Biochemist: A phenylalanine on a strand of an XkdN-like protein from Bacillota marks the site facing this 83-residue minibinder.

The target sequence is MSKLMTFLMENPAASIETEELIISSRLKDEKGNLLKAKIKPMTSKEYNRYQKDSTKIGKKGSVSFDSNEYQMNVIINHTVDPDFRDATTISQAGVVTPEQLVNKLLLPGEVNELAKGIQQISGFDDSIDELRDQAKKS

The starting binder is GEEEEEEEEEEEEIKILISKSLFLLFNAQLFASSFKSKEERKAFVKKKRKKLKELMEKINKKNKKVAKNLEKQIEKLLEEILQ

How do they meet?

Structural biologist: Every structure and outcome here is a computed prediction about the interface, with nothing measured. The binder's first helix crosses the target's strand residues T55, I57, V63 and F65, and helical residues including Y47, Y70, K116 and Q119. Its second helix reaches the target's D126. Mutations always refer to the binder.

Biochemist: This starting sequence is our working design. What consequence does F26S have for binding?

Structural biologist: Predicted binding becomes weaker. F26, on the first helix, rests against the target's F65, S67, Y70 and Q71. The variant has no reliable pose, but a small polar serine presumably cannot fill the ring's space.

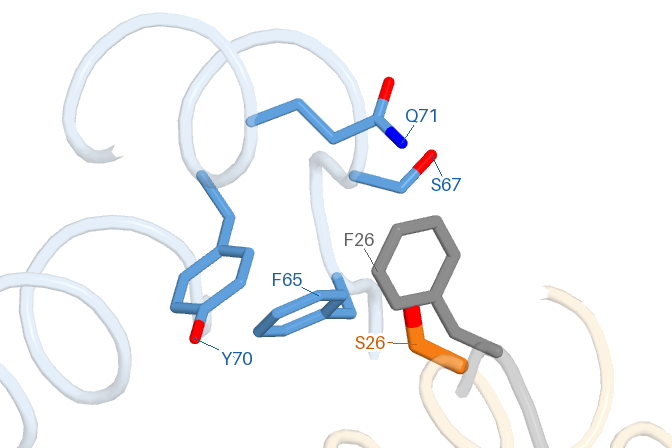
F26S beside target F65, S67, Y70 and Q71, with the old side chain gray, the new one orange and target residues blue. These views use one predicted model apiece and draw its polar contacts as dashes; the text goes by what most predictions agree on, which may be fewer bonds.

Biochemist: Does binding survive F31D intact?

Structural biologist: No, it is predicted to weaken greatly. F31, further along that helix, lies against the target's K116 and Q120. Aspartate yields no trustworthy placement. Despite the nearby lysine, a broad surface seems more useful here than a negative charge.

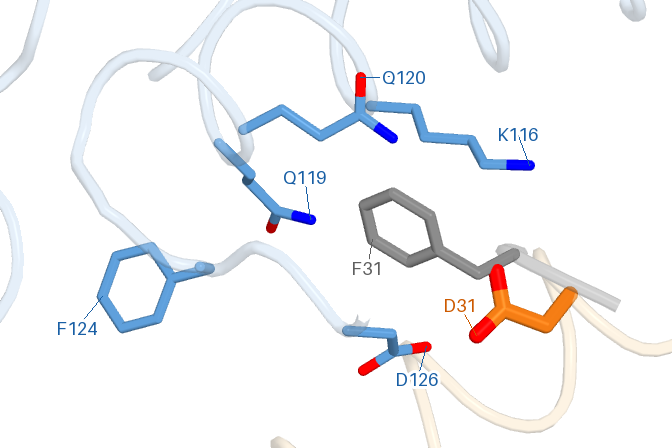
F31D with target K116, Q119, Q120, F124 and D126.

Biochemist: Would N27S with K48F disrupt binding?

Structural biologist: Yes, severely, in the prediction. N27 hydrogen-bonds to the target's Q119, and K48, on the second helix, forms a salt bridge with its D126. Serine is shorter and phenylalanine uncharged, so both links may go, but the pose is uncertain and neither mutation can be singled out.

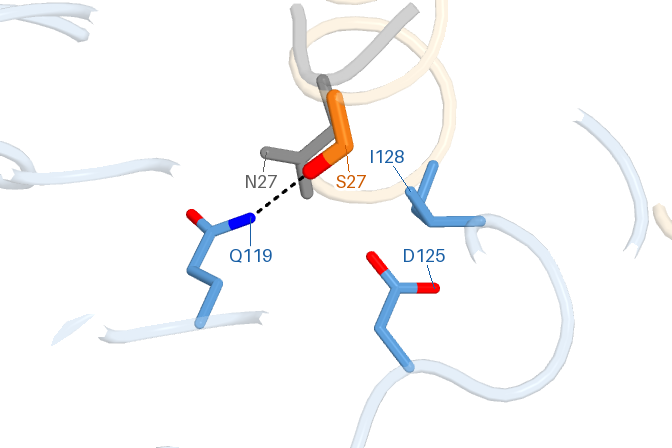
N27S with target Q119, D125 and I128.

Biochemist: Predict the consequence of L30V for target engagement.

Structural biologist: Probably weaker engagement. L30 leans on the target's helical N112 and K116. No dependable pose emerges for valine, which may be too short and is also less comfortable in a helix.

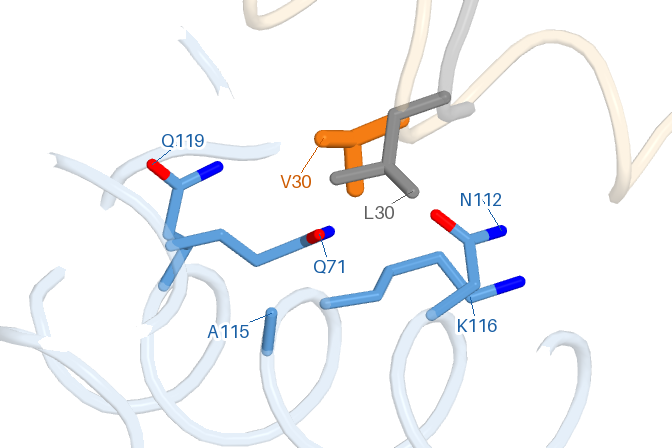
L30V with target Q71, N112, A115, K116 and Q119.

Biochemist: How does a variant with L22Y, F26K, L30E and K48Y stack up against the working design?

Structural biologist: Behind it in predicted binding, with no convincing pose. L22 normally covers the target's V63, S64 and F65. This trial enlarges it, puts charges in place of the greasy F26 and L30, and removes the charge facing target D126. Any of these could hurt.

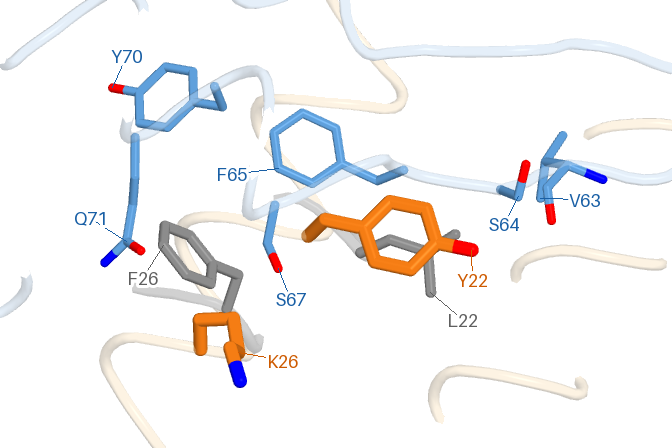
L22Y and F26K with target V63, S64, F65, S67, Y70 and Q71.

Biochemist: What does K48H alone do to binding?

Structural biologist: Computed binding weakens, and the pose is unresolved. Histidine is shorter than lysine and mostly neutral, so I infer that it cannot sustain the salt bridge to the target's D126.

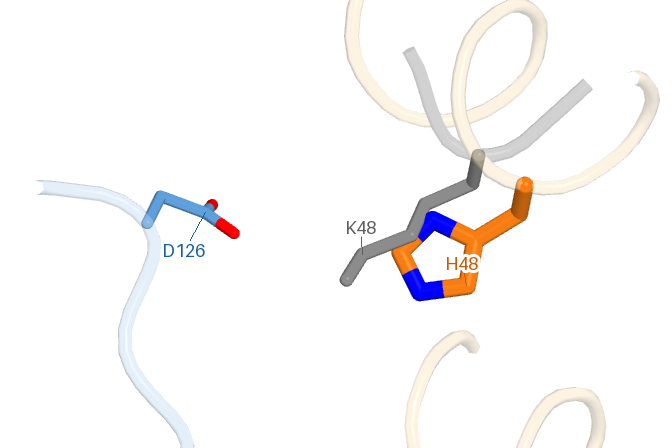
K48H with target D126.

Biochemist: Does binding come through S19A, K20Q, F23G and S33E intact?

Structural biologist: No, it is expected to weaken. On the first helix, S19 hydrogen-bonds to the target's T55 and S33 to its K116. K20 only grazes target Q51, while F23 nestles among target Y47, Q51, F65 and Y70. With so much changed and no firm pose, the cause stays open.

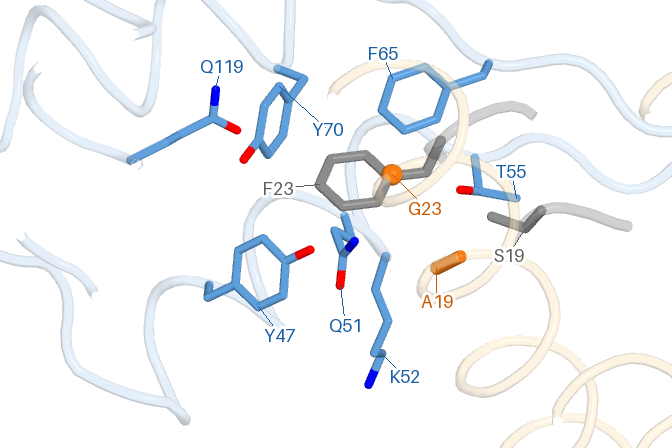
S19A and F23G with target Y47, Q51, K52, T55, F65, Y70 and Q119.

Biochemist: Would I18V with F26H disturb binding?

Structural biologist: No, predicted binding looks about the same. I18 touches the target's V63, and valine touches I57 as well. H26 keeps the phenylalanine's neighbours and hydrogen-bonds to target S67, suggesting that another flat ring can serve. Binder S19 loses its hydrogen bond to T55, and a few contacts appear elsewhere. Neither mutation is kept from this trial.

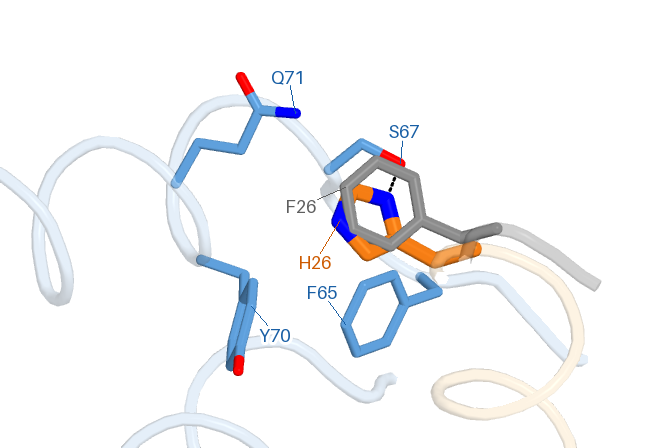
F26H with target F65, S67, Y70 and Q71.

Biochemist: What do you expect of G1S for engagement?

Structural biologist: Probably no change. Neither glycine nor serine at the binder's tip makes lasting contact with the target, and the working design stays as it is.

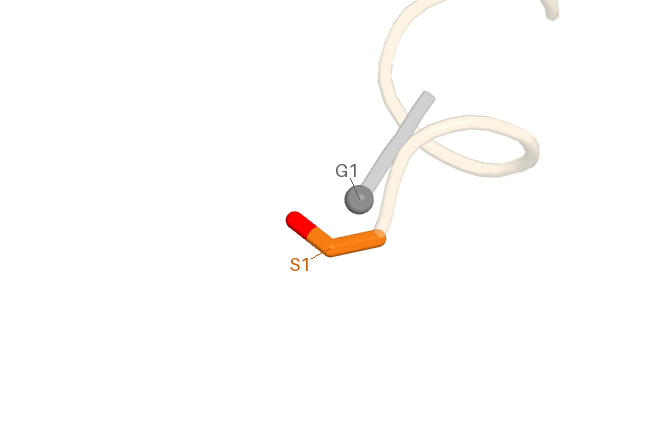
G1S, with no target residue near enough to draw.

Biochemist: How does I18V with S34D compare with the working design?

Structural biologist: Ahead of it in predicted binding, so both are carried forward. V18 again touches the target's I57 and V63. D34, late in the first helix, turns a hydrogen bond with target K116 into a salt bridge, though it sits near the like-charged E113. On the binder's third helix, N69 gains a hydrogen bond to the backbone of target G61, and L70 meets V63, while S19 loses its bond to T55. The salt bridge is a plausible contributor, but neither mutation is isolated.

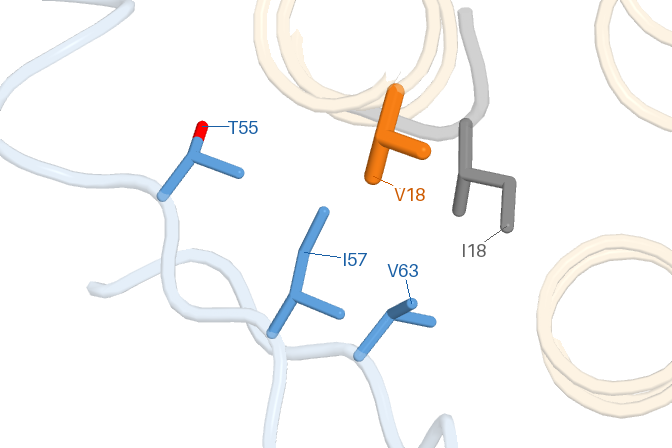
I18V with target T55, I57 and V63.

Biochemist: What consequence does F31W have?

Structural biologist: Modelled binding becomes stronger, and W31 joins the working design. Phenylalanine lay against the target's K116 and Q120; tryptophan stays against K116 and hydrogen-bonds to Q119. A broad ring that also offers an NH donor seems to suit these long polar side chains.

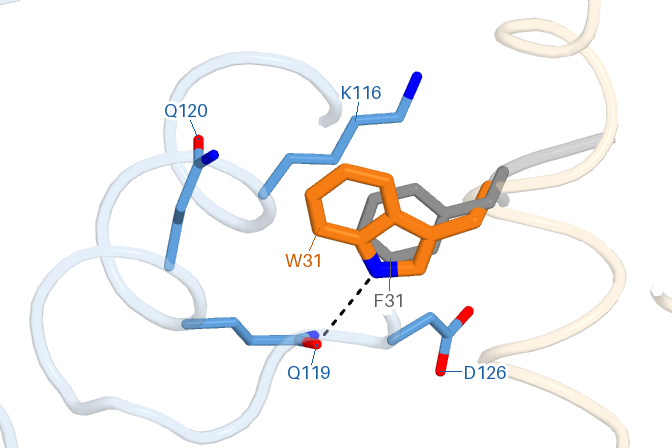
F31W with target K116, Q119, Q120 and D126.

Biochemist: Does binding survive K15R, V18Y, N69V and L70I?

Structural biologist: No, the predicted loss is large. Binder position 15 shifts from the target's K52 and T55 to I57 and V63, and Y18 retains only V63. V69 and I70 make no lasting contact, so the third helix loses its hold on target G61 and V63. W31's hydrogen bond to Q119 goes too. Bulkier residues at the strands may displace the binder, though these mutations cannot be separated.

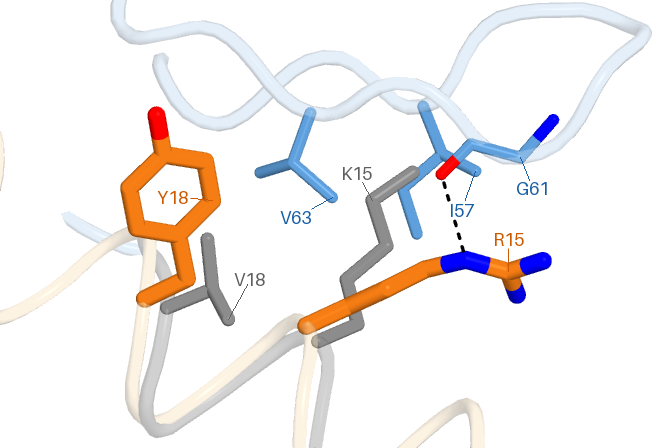
K15R and V18Y with target I57, G61 and V63, the old binder laid onto the new pose.

Biochemist: Would F23E, K48L, K65N and L70I together disrupt binding?

Structural biologist: Yes, binding is predicted to suffer. E23 hydrogen-bonds to the target's Y47 and Y70, but brings a charge into aromatic surroundings. L48 gives up the salt bridge to target D126, which fits the result for K48H. On the third helix, N65 merely brushes target K60, which lysine lay against, and I70 still meets V63. New hydrogen bonds evidently do not guarantee a gain.

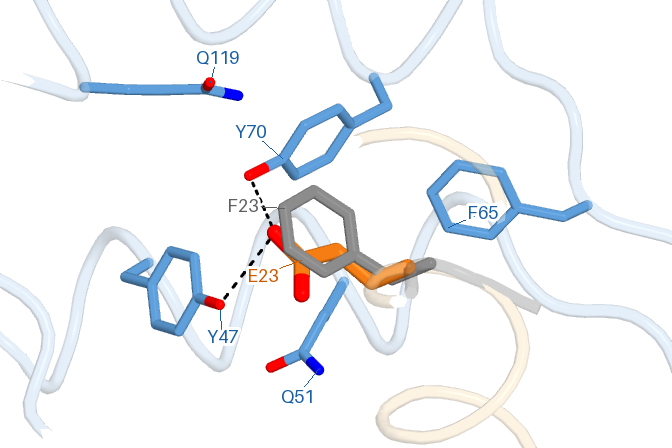
F23E with target Y47, Q51, F65, Y70 and Q119.

Biochemist: Predict the effect of F26I on engagement.

Structural biologist: Probably much weaker engagement, with no credible pose. Isoleucine is hydrophobic but branched, whereas histidine was tolerated alongside I18V. The site formed by the target's F65, S67, Y70 and Q71 therefore seems to prefer a flat ring.

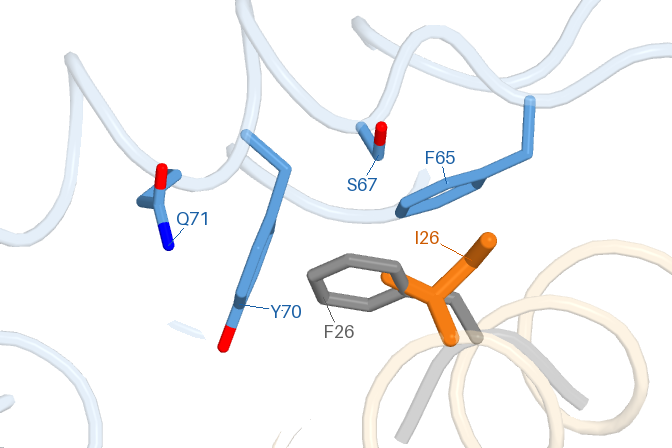
F26I with target F65, S67, Y70 and Q71.

Biochemist: Where does F23M with D34E stand against the working design?

Structural biologist: Behind it in computed binding. M23 keeps the ring's neighbours, and E34 keeps the salt bridge to target K116, still near E113, so their own contacts do not explain the drop. Elsewhere, binder S19 gains a hydrogen bond to target Q51, but L22 leaves V63 and S64, and L30 loses a backbone hydrogen bond to K116.

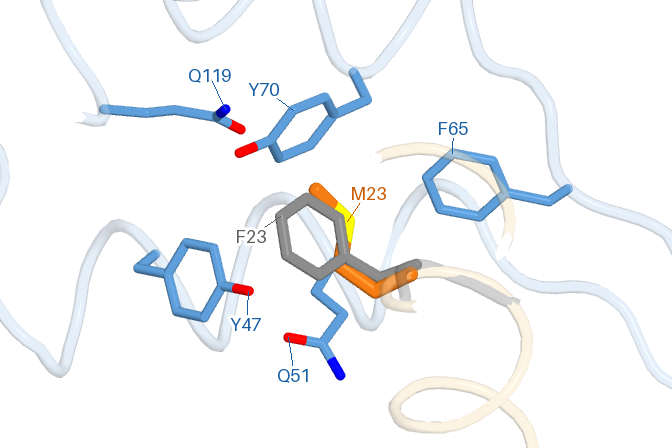
F23M with target Y47, Q51, F65, Y70 and Q119.

Biochemist: What happens to binding with V18I, F23V, F26L and K47F?

Structural biologist: It becomes far weaker in the prediction. I18 and V23 keep the same target partners, but L26 loses F65. On the second helix, F47 trades a salt bridge with target D133 for contact with L131 and Q134. Losing the ring at 26 fits earlier trials, though it may not be the whole cause.

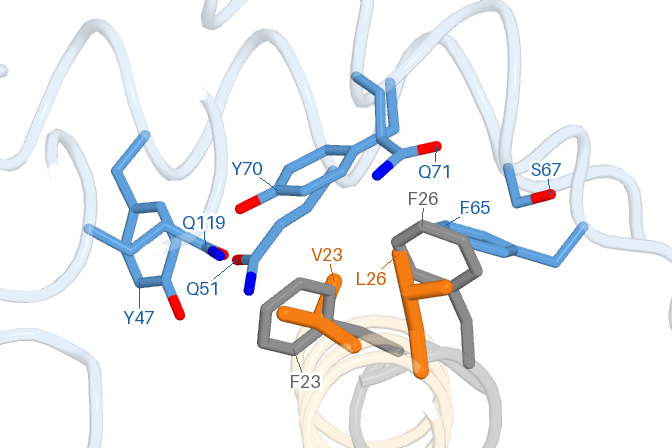
F23V and F26L with target Y47, Q51, F65, S67, Y70, Q71 and Q119.

Biochemist: Does binding remain intact with K65E?

Structural biologist: Yes, it is predicted to be essentially unchanged, and the working design stays put. The binder's K65 lies against the target's loop residue K60; glutamate touches K60 and G61. Although the charges are now opposite, no salt bridge appears.

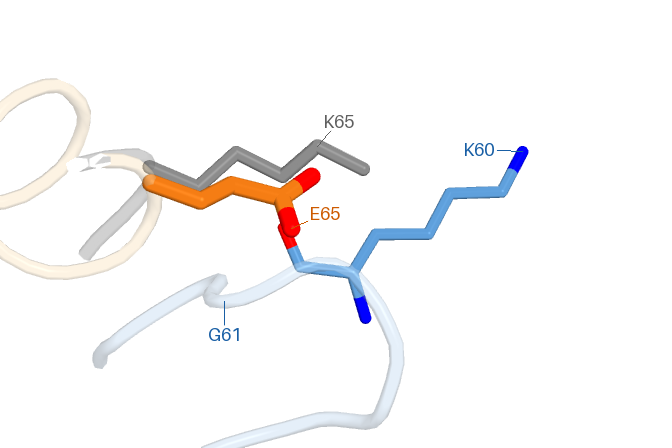
K65E with target K60 and G61.

Biochemist: Would I16D, F23G, F35Y and K65E disrupt binding?

Structural biologist: No, they enhance predicted binding, and all are kept. I16, on the first helix, had no lasting contact, whereas D16 forms a salt bridge with the target's K52. G23 only skims target Q51 and F65, while binder N27 gains a hydrogen bond to Y47, S19 meets Q51 and L30 meets A115. Removing the ring may let the helix settle differently, although L22 loses V63 and S64. Loop position 35 has no steady contact either way, and E65 again touches K60 and G61. F23G also appeared in a weaker variant, so it cannot take the credit alone.

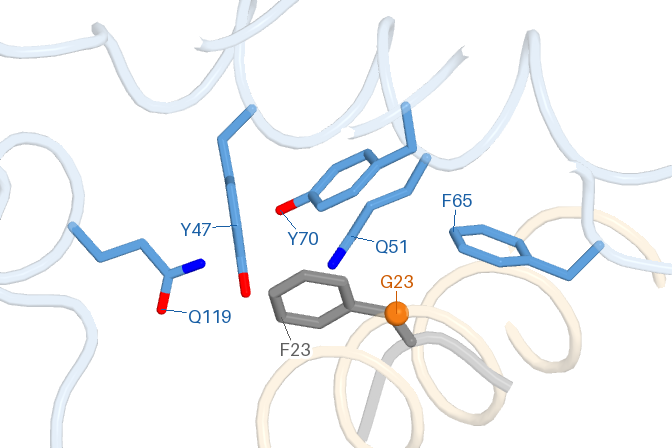
F23G with target Y47, Q51, F65, Y70 and Q119.

Biochemist: Which design is best overall?

Structural biologist: That last one, carrying I16D, I18V, F23G, F31W, S34D, F35Y and K65E. It is predicted to bind far better than the start, with a confidently modelled interface.

Its sequence is GEEEEEEEEEEEEIKDLVSKSLGLLFNAQLWASDYKSKEERKAFVKKKRKKLKELMEKINKKNKEVAKNLEKQIEKLLEEILQ

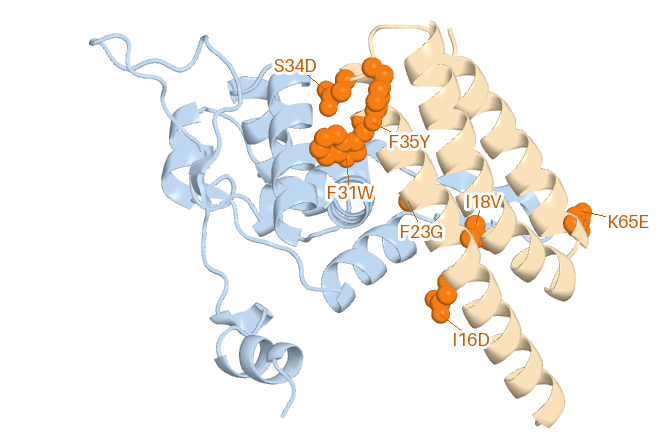
The final complex, with the target pale blue, the binder pale orange and side chains that differ from the start as orange spheres.

Biochemist: So what does this target want from a binder?

Structural biologist: The predictions favor a first helix with a flat ring at 26 against the target's F65 and Y70, leucine at 30 against N112 and K116, and tryptophan at 31, hydrogen-bonding to Q119. In the best design, binder V18 and L22 cover the target's strands, N27 bonds to Y47 and Q119, and the third helix holds G61 and V63 through N69 and L70.

Around that core, they favor complementary charges, most clearly lysine at 48 facing the target's D126. Aspartates at 16 and 34, facing target K52 and K116, also belong to improved variants, though neither is tested alone. Position 23 can do without its ring, at least in the final combination.

They argue against small or branched aliphatic residues at 26, valine at 30, aspartate at 31 and losing the positive charge at 48. More tentatively, they discourage adding bulk at 15 and 18 while giving up the third helix's contacts with the strands.